A single tryptophan sits on a strand of U1-hexatoxin-Iw1e, from the spider Illawarra wisharti. It shares the binding site with loops bearing phenylalanines, aliphatic side chains and several acids. The binder is an antibody Fv, with residues numbered sequentially along each chain.

Target: EQCGDKVCGEGTCCSEFPVVHCRELGIVDDLCMSPGETTDSGRYLFFCPCETGLRCDKNDWTCKQDSS

Starting antibody: VH: QVQLVQSGAEVKKPGASVKVSCKASGYTFTDYFINWVRQAPGQGLEWMGWIFPDSGSTNYAQKVQGRVTMTADTSTSTAYMDLRSLRSDDTAVYYCARADTDPSAIGMDVWGQGTTVTVSS VL: DIVMTQTPLSLSVTPGQPASISCKSSQSFEPTPLYRLLYWYLQKPGQPPQLLIYKVSSRFSGVPDRFSGSGSGTDFTLKISRVEAEDVGIYYCMQEGIDTNTFGQGTKVEIK

Computed backbone of the complex, before any changes:
Amino acid sequence: EQCGDKVCGEGTCCSEFPVVHCRELGIVDDLCMSPGETTDSGRYLFFCPCETGLRCDKNDWTCKQDSS
Amino acid sequence: QVQLVQSGAEVKKPGASVKVSCKASGYTFTDYFINWVRQAPGQGLEWMGWIFPDSGSTNYAQKVQGRVTMTADTSTSTAYMDLRSLRSDDTAVYYCARADTDPSAIGMDVWGQGTTVTVSS
Amino acid sequence: DIVMTQTPLSLSVTPGQPASISCKSSQSFEPTPLYRLLYWYLQKPGQPPQLLIYKVSSRFSGVPDRFSGSGSGTDFTLKISRVEAEDVGIYYCMQEGIDTNTFGQGTKVEIK
Repeated sequence: EQCGDKVCGEGTCCSEFPVVHCRELGIVDDLCMSPGETTDSGRYLFFCPCETGLRCDKNDWTCKQDSS
Repeated sequence: QVQLVQSGAEVKKPGASVKVSCKASGYTFTDYFINWVRQAPGQGLEWMGWIFPDSGSTNYAQKVQGRVTMTADTSTSTAYMDLRSLRSDDTAVYYCARADTDPSAIGMDVWGQGTTVTVSS
Repeated sequence: DIVMTQTPLSLSVTPGQPASISCKSSQSFEPTPLYRLLYWYLQKPGQPPQLLIYKVSSRFSGVPDRFSGSGSGTDFTLKISRVEAEDVGIYYCMQEGIDTNTFGQGTKVEIK
């Protein structure tokens, strides 16, 4: 994914806060955004989505494992 | 060991400039923001700004905008804070501190020892 | 501009007793994740500040579990369940914002 002058690799996304850079996907308890919550430029505004298998809890914006 | 080592104390007259250095070691310098925080005698902490050494991007507190320049030399892993047009109320201890870019959002986890700048007539 | 207001500004505590420090911001970052960028720092006498709490309630490495953070919106709290002599110093909250980072004015904690 193009991010300023860089291409973000696996396990990262392009985020705008506080400056445009490649940021790691969230693991449990990391700050996050939901997939597709991007700006018009396709960048995540604050933090990346969570890693596969986790969800971003919108009550506190942290990555959680799904409850069964 | 992760360490930030700052330059020594400075005594300046009003109207002069000061440049404080902050040398990083023990980690990848370009992966972290460097914040500058100052503390006037008997007062609280005041954030002055940050630099992201990877890109050279900066963000300055409004109170010092126009008088401060923050730079980084990635070849020496050293950040600099240059404050111009000094006034007596710029007398303070100046700290550098690194902050992570991880979504864990740990914040300013390593601080320099501080640099005392005294501005007196 | 965000203003962070700490109360009280000074606390005198008998050893082993609890302490509680309030930090209120002048505006809320909800419903964005930025409100979670709330930190607590301790500055012991003669030392640089040190990180205690990040993300409102997460303890930094090596911080004893007698320290706890909580809060949401504009209202945040640091609690020390049993104050010890080594806990003396000035406690600062800090909110990371879009354009600026803002410290509270500090709370001095001392042993009586």

All structures here are computed rather than measured, as is every verdict on whether binding improves, weakens or holds.

The first variant is heavy D54→E in CDR-H2, where the aspartate forms a salt bridge with target K6. Predicted affinity is about the same, and the start remains the running best. The longer glutamate keeps the bridge and also lies against K6, so either acid seems to serve.

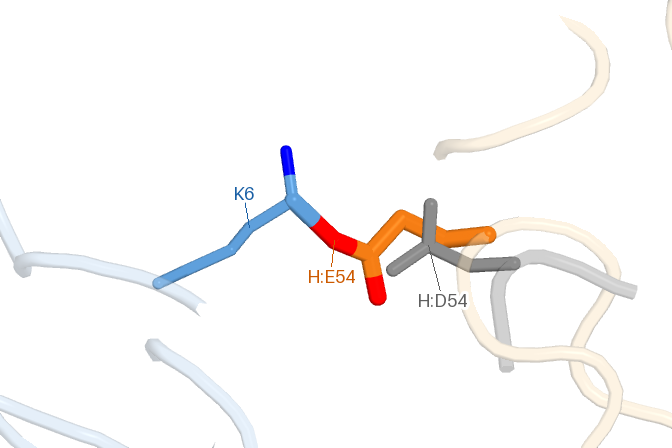
Heavy D54→E beside target K6, with the old side chain in gray, the new one in orange and the target in blue. Throughout, dashed lines are the polar contacts of just the one model drawn; the discussion ignores those that don't recur across predictions.

Light Y35→N + G97→L replaces a CDR-L1 tyrosine resting on target W61 and a CDR-L3 glycine grazing target F17. The pair is predicted to bind worse and is dropped. No reliable pose emerges, so lost aromatic packing cannot be distinguished from crowding by the leucine.

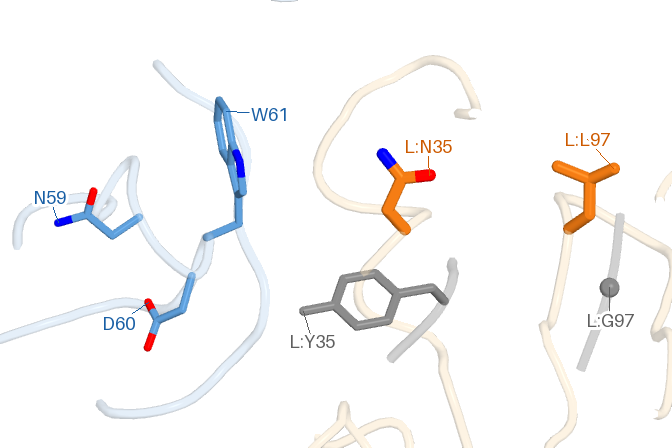
Light Y35→N + G97→L, with target N59, D60 and W61.

Light P33→K changes a CDR-L1 proline nestled among target M33, F46, F47 and W61. Predicted affinity falls sharply. The complex cannot be modelled with confidence, but a long, charged lysine is probably a poor substitute for a compact ring in this hydrophobic cluster.

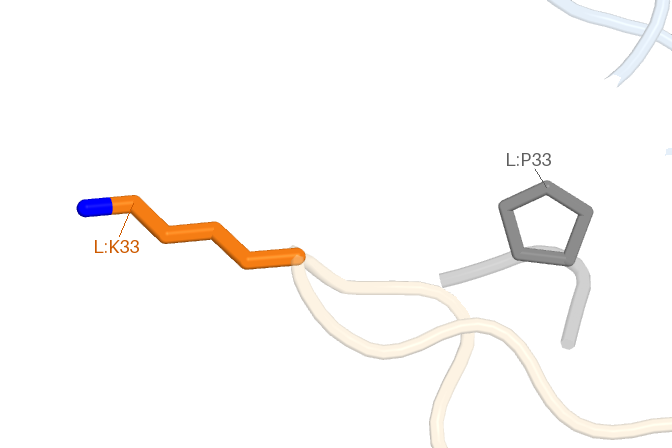
Light P33→K, with the old binder overlaid on the new pose and no target residue near enough to draw.

In CDR-L2, light K55→Y replaces a lysine that hydrogen-bonds to the backbone of target D29 and leans on target L31. The predicted effect is negative. The tyrosine's placement is uncertain, though a rigid ring plausibly cannot make both contacts as the flexible lysine does.

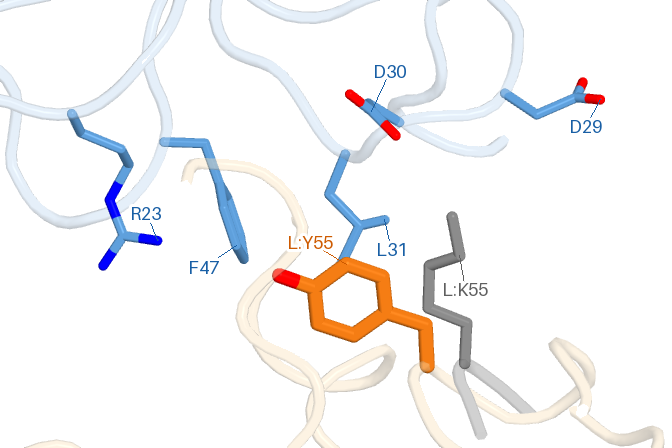
Light K55→Y among target R23, D29, D30, L31 and F47.

Heavy D54→E + D102→G revisits the partner of target K6 and changes a CDR-H3 aspartate lying near target E24. This variant is predicted to bind better and becomes the running best. Heavy E54 keeps its salt bridge, and G102 just brushes target R23. Heavy T101 gains a backbone hydrogen bond to target H21, and heavy P103 now meets target G26. Since D54→E alone is neutral, the gain probably comes from glycine, which removes repulsion between two acids and may let the loop settle.

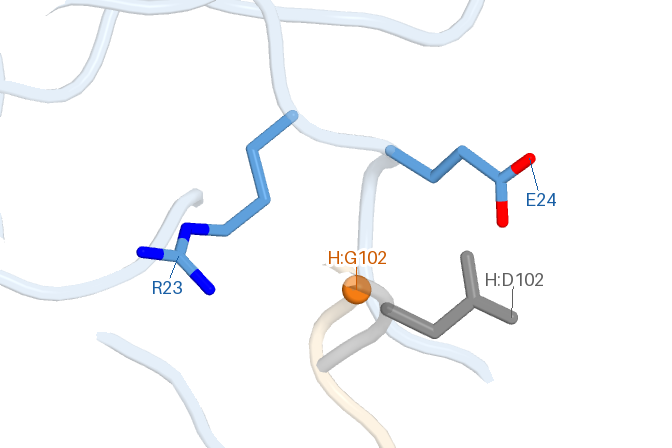
Heavy D102→G beside target R23 and E24.

Heavy S104→R alters a CDR-H3 serine at the fringe of target D30. It is probably inferior by the score and is not kept. The arginine also only skims D30, forming no salt bridge. Heavy F52 and T101 gain packing on target V19 and H21 respectively, so the contacts do not explain a loss.

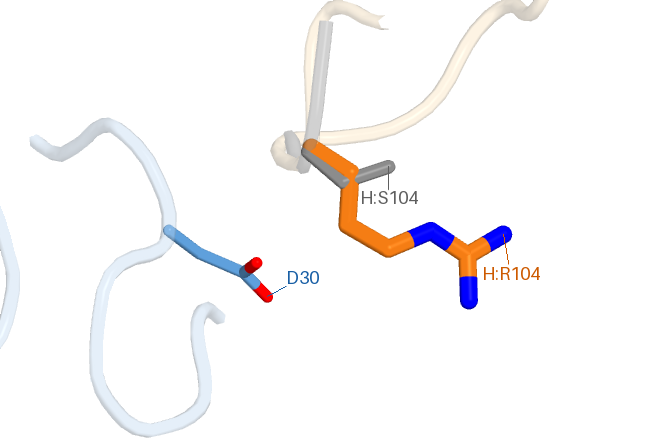
Heavy S104→R near target D30.

Light Y35→S replaces the tyrosine that lies against target W61. Predicted affinity rises, and serine joins the running best. It scarcely reaches W61, but light T32 gains a backbone hydrogen bond to that tryptophan. Light R36 trades its salt bridge and hydrogen bond with target D60 for packing, and heavy F52 gains contact with target V19. A smaller side chain may let CDR-L1 seat better around the tryptophan. Asparagine here was tried only alongside light G97→L, so that earlier loss need not mean the ring is required.

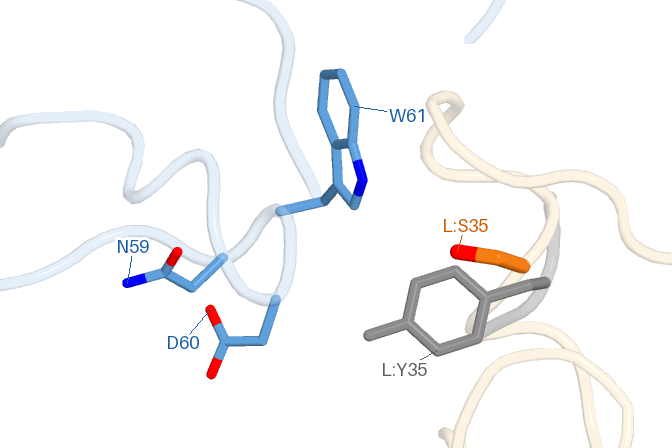
Light Y35→S with target N59, D60 and W61.

Heavy G102→W + light R36→V changes a glycine with a backbone hydrogen bond to target R23 and an arginine lying across target L31, D60 and W61. The predicted loss is large, and no dependable pose results. Tryptophan may crowd CDR-H3, or valine may be too short to replace the arginine's contacts, but neither is tested alone.

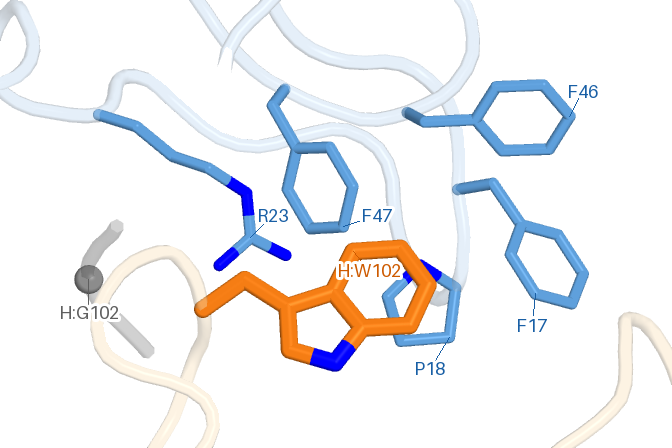
Heavy G102→W among target F17, P18, R23, F46 and F47.

Light P31→G replaces a CDR-L1 proline in marginal contact with target W61. The result is a slight predicted gain, and the substitution is carried forward. Glycine is just as marginal to W61, so contacts offer no explanation, though added backbone freedom may help the loop fit.

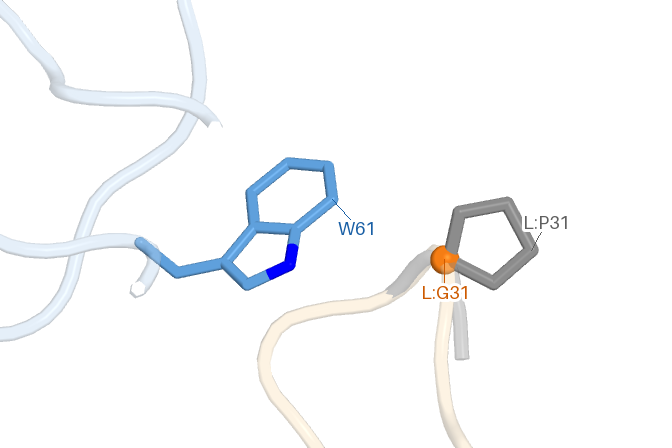
Light P31→G near target W61.

Heavy S104→R returns on this updated running best, where the serine still only grazes target D30. The predicted effect is neutral, so serine stays. This time arginine lies against D30 and forms salt bridges with target E24 and D30, while heavy E54 loses its packing on target K6. The new ion pairs may only repay the cost of shedding water and ordering a long side chain.

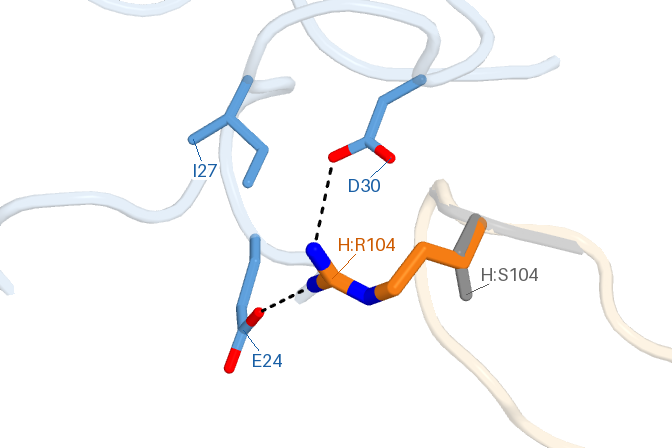
Heavy S104→R with target E24, I27 and D30.

Heavy F33→D + light P33→Y changes a CDR-H1 phenylalanine covering target P18 and V19, and the proline within target M33, F46, F47 and W61. The variant is predicted to bind far worse and yields no trustworthy pose. An acid facing nonpolar residues and a bulky ring in the proline's niche are both plausible causes.

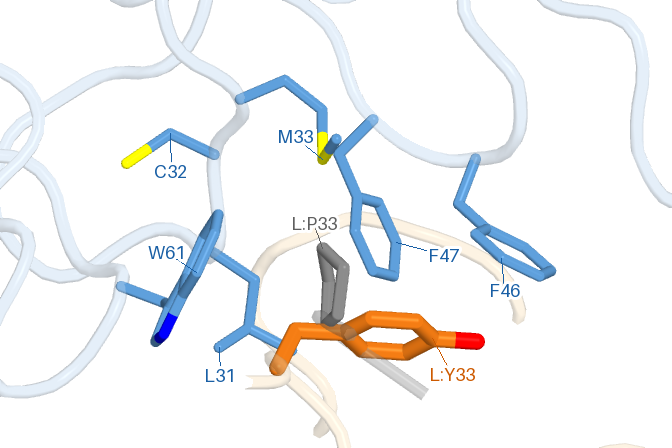
Light P33→Y among target L31, C32, M33, F46, F47 and W61.

Heavy P103→R replaces a CDR-H3 proline that sits against target E24, G26 and D30 and shares a main-chain hydrogen bond with target L31. Predicted affinity falls. Arginine forms salt bridges with both acids and extends the packing to target L25 and I27, but the main-chain bond disappears, and heavy A105 shifts from target L31 to F47. That bond and the loop shape set by proline appear to be worth more than the added contacts.

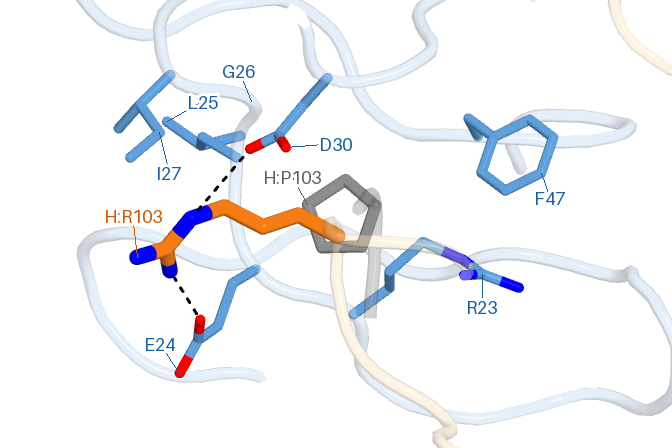
Heavy P103→R with target E24, L25, G26, I27 and D30.

Heavy T101→N + light I98→E changes a threonine with backbone hydrogen bonds to target H21 and R23, and a CDR-L3 isoleucine skimming target F17. Predicted binding holds level, and neither is adopted. Asparagine keeps both bonds and rests on H21, while glutamate stays peripheral. Backbone bonding probably makes heavy 101 tolerant of a similar side chain.

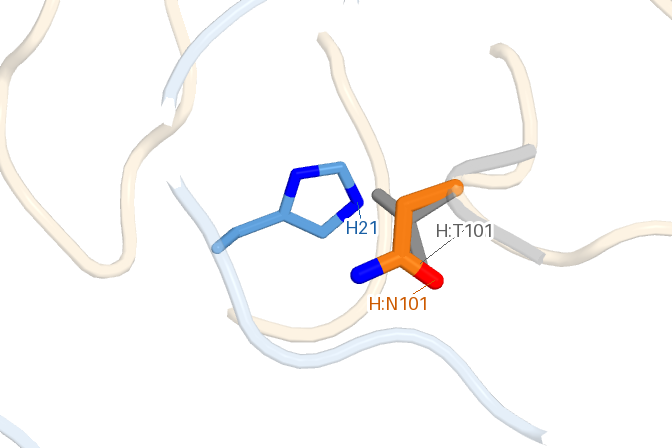
Heavy T101→N beside target H21.

Heavy S104→N again changes the serine at the edge of target D30. It roughly ties the running best by the score and is set aside. Asparagine only brushes target D29 and D30, suggesting that this side chain contributes little.

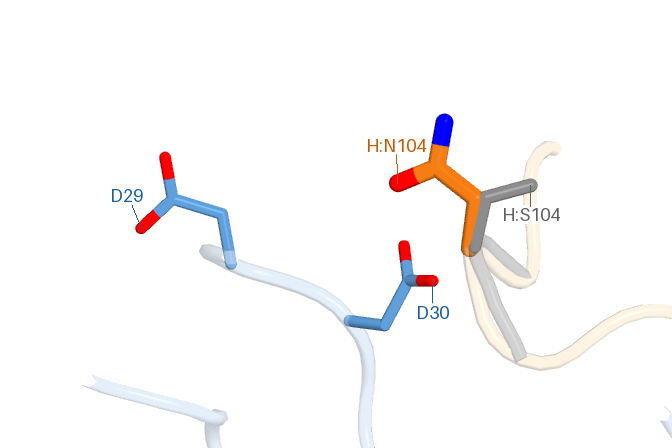
Heavy S104→N near target D29 and D30.

Heavy P103→V + light P33→I replaces both the proline bonded to target L31 and the one enclosed by target M33, F46, F47 and W61. The predicted effect is strongly negative, with no credible pose to inspect. Both replacements are nonpolar, so hydrophobicity alone seems insufficient at one or both positions.

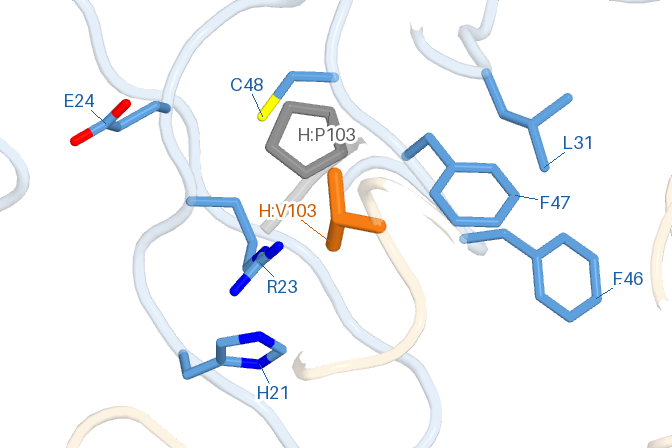
Heavy P103→V with target H21, R23, E24, L31, F46 and F47.

Light T32→F + R36→H changes a threonine that touches target F46 and has a backbone hydrogen bond to target W61, and the arginine spanning target L31, D60 and W61. A slight predicted loss follows, leaving the running best in place. Phenylalanine makes only glancing contacts and lacks that bond. Histidine retains L31 and D60, including a hydrogen bond to the D60 backbone, but loses W61. Light P33 also parts from target M33, and light L37 from target F47, suggesting that the pair loosens CDR-L1.

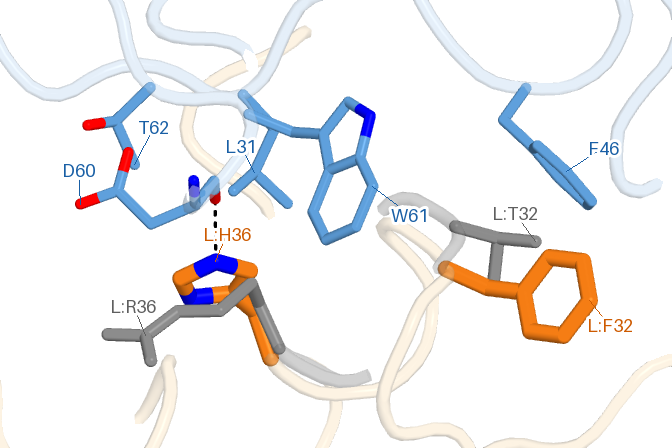
Light T32→F + R36→H with target L31, F46, D60, W61 and T62.

The best design overall carries heavy D54→E + D102→G and light P31→G + Y35→S. It is predicted to bind far better than the start, and its interface is modelled with moderate confidence.

Final antibody: VH: QVQLVQSGAEVKKPGASVKVSCKASGYTFTDYFINWVRQAPGQGLEWMGWIFPESGSTNYAQKVQGRVTMTADTSTSTAYMDLRSLRSDDTAVYYCARADTGPSAIGMDVWGQGTTVTVSS VL: DIVMTQTPLSLSVTPGQPASISCKSSQSFEGTPLSRLLYWYLQKPGQPPQLLIYKVSSRFSGVPDRFSGSGSGTDFTLKISRVEAEDVGIYYCMQEGIDTNTFGQGTKVEIK

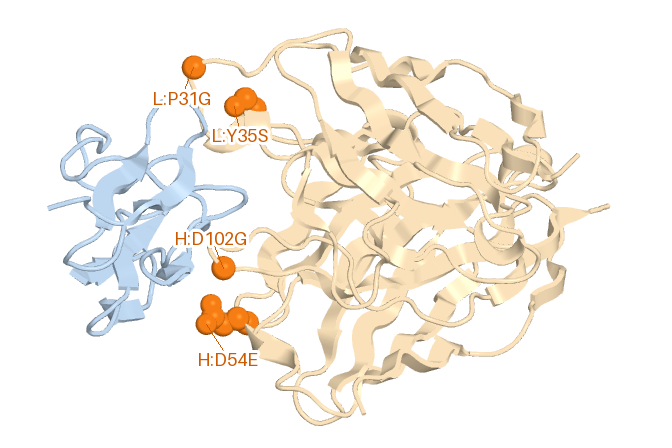
The whole final complex, with the target in pale blue, the binder in pale orange and side chains that differ from the start as orange spheres.

The predictions favor a binder that fits light P33 into the cluster of target M33, F46, F47 and W61, and holds heavy P103 against the backbone of target L31. They also favor lysine over tyrosine at light 55, reaching the backbone of target D29. In the model, the aromatic heavy F33, W50 and F52 cover the target's P18 and V19 patch, light L34 and L37 meet its phenylalanines, and the long light R36 spans target L31, D60 and W61. None of these supporting residues is tested alone.

Around this core, the predictions prefer small residues that seem to let the loops settle: glycine at heavy 102, serine at light 35 and, slightly, glycine at light 31. Either acid at heavy 54 suits target K6, and neither arginine nor asparagine improves on serine at heavy 104. The predictions argue against an acid beside target E24, against replacing either central proline, and against giving up a backbone hydrogen bond for extra salt bridges.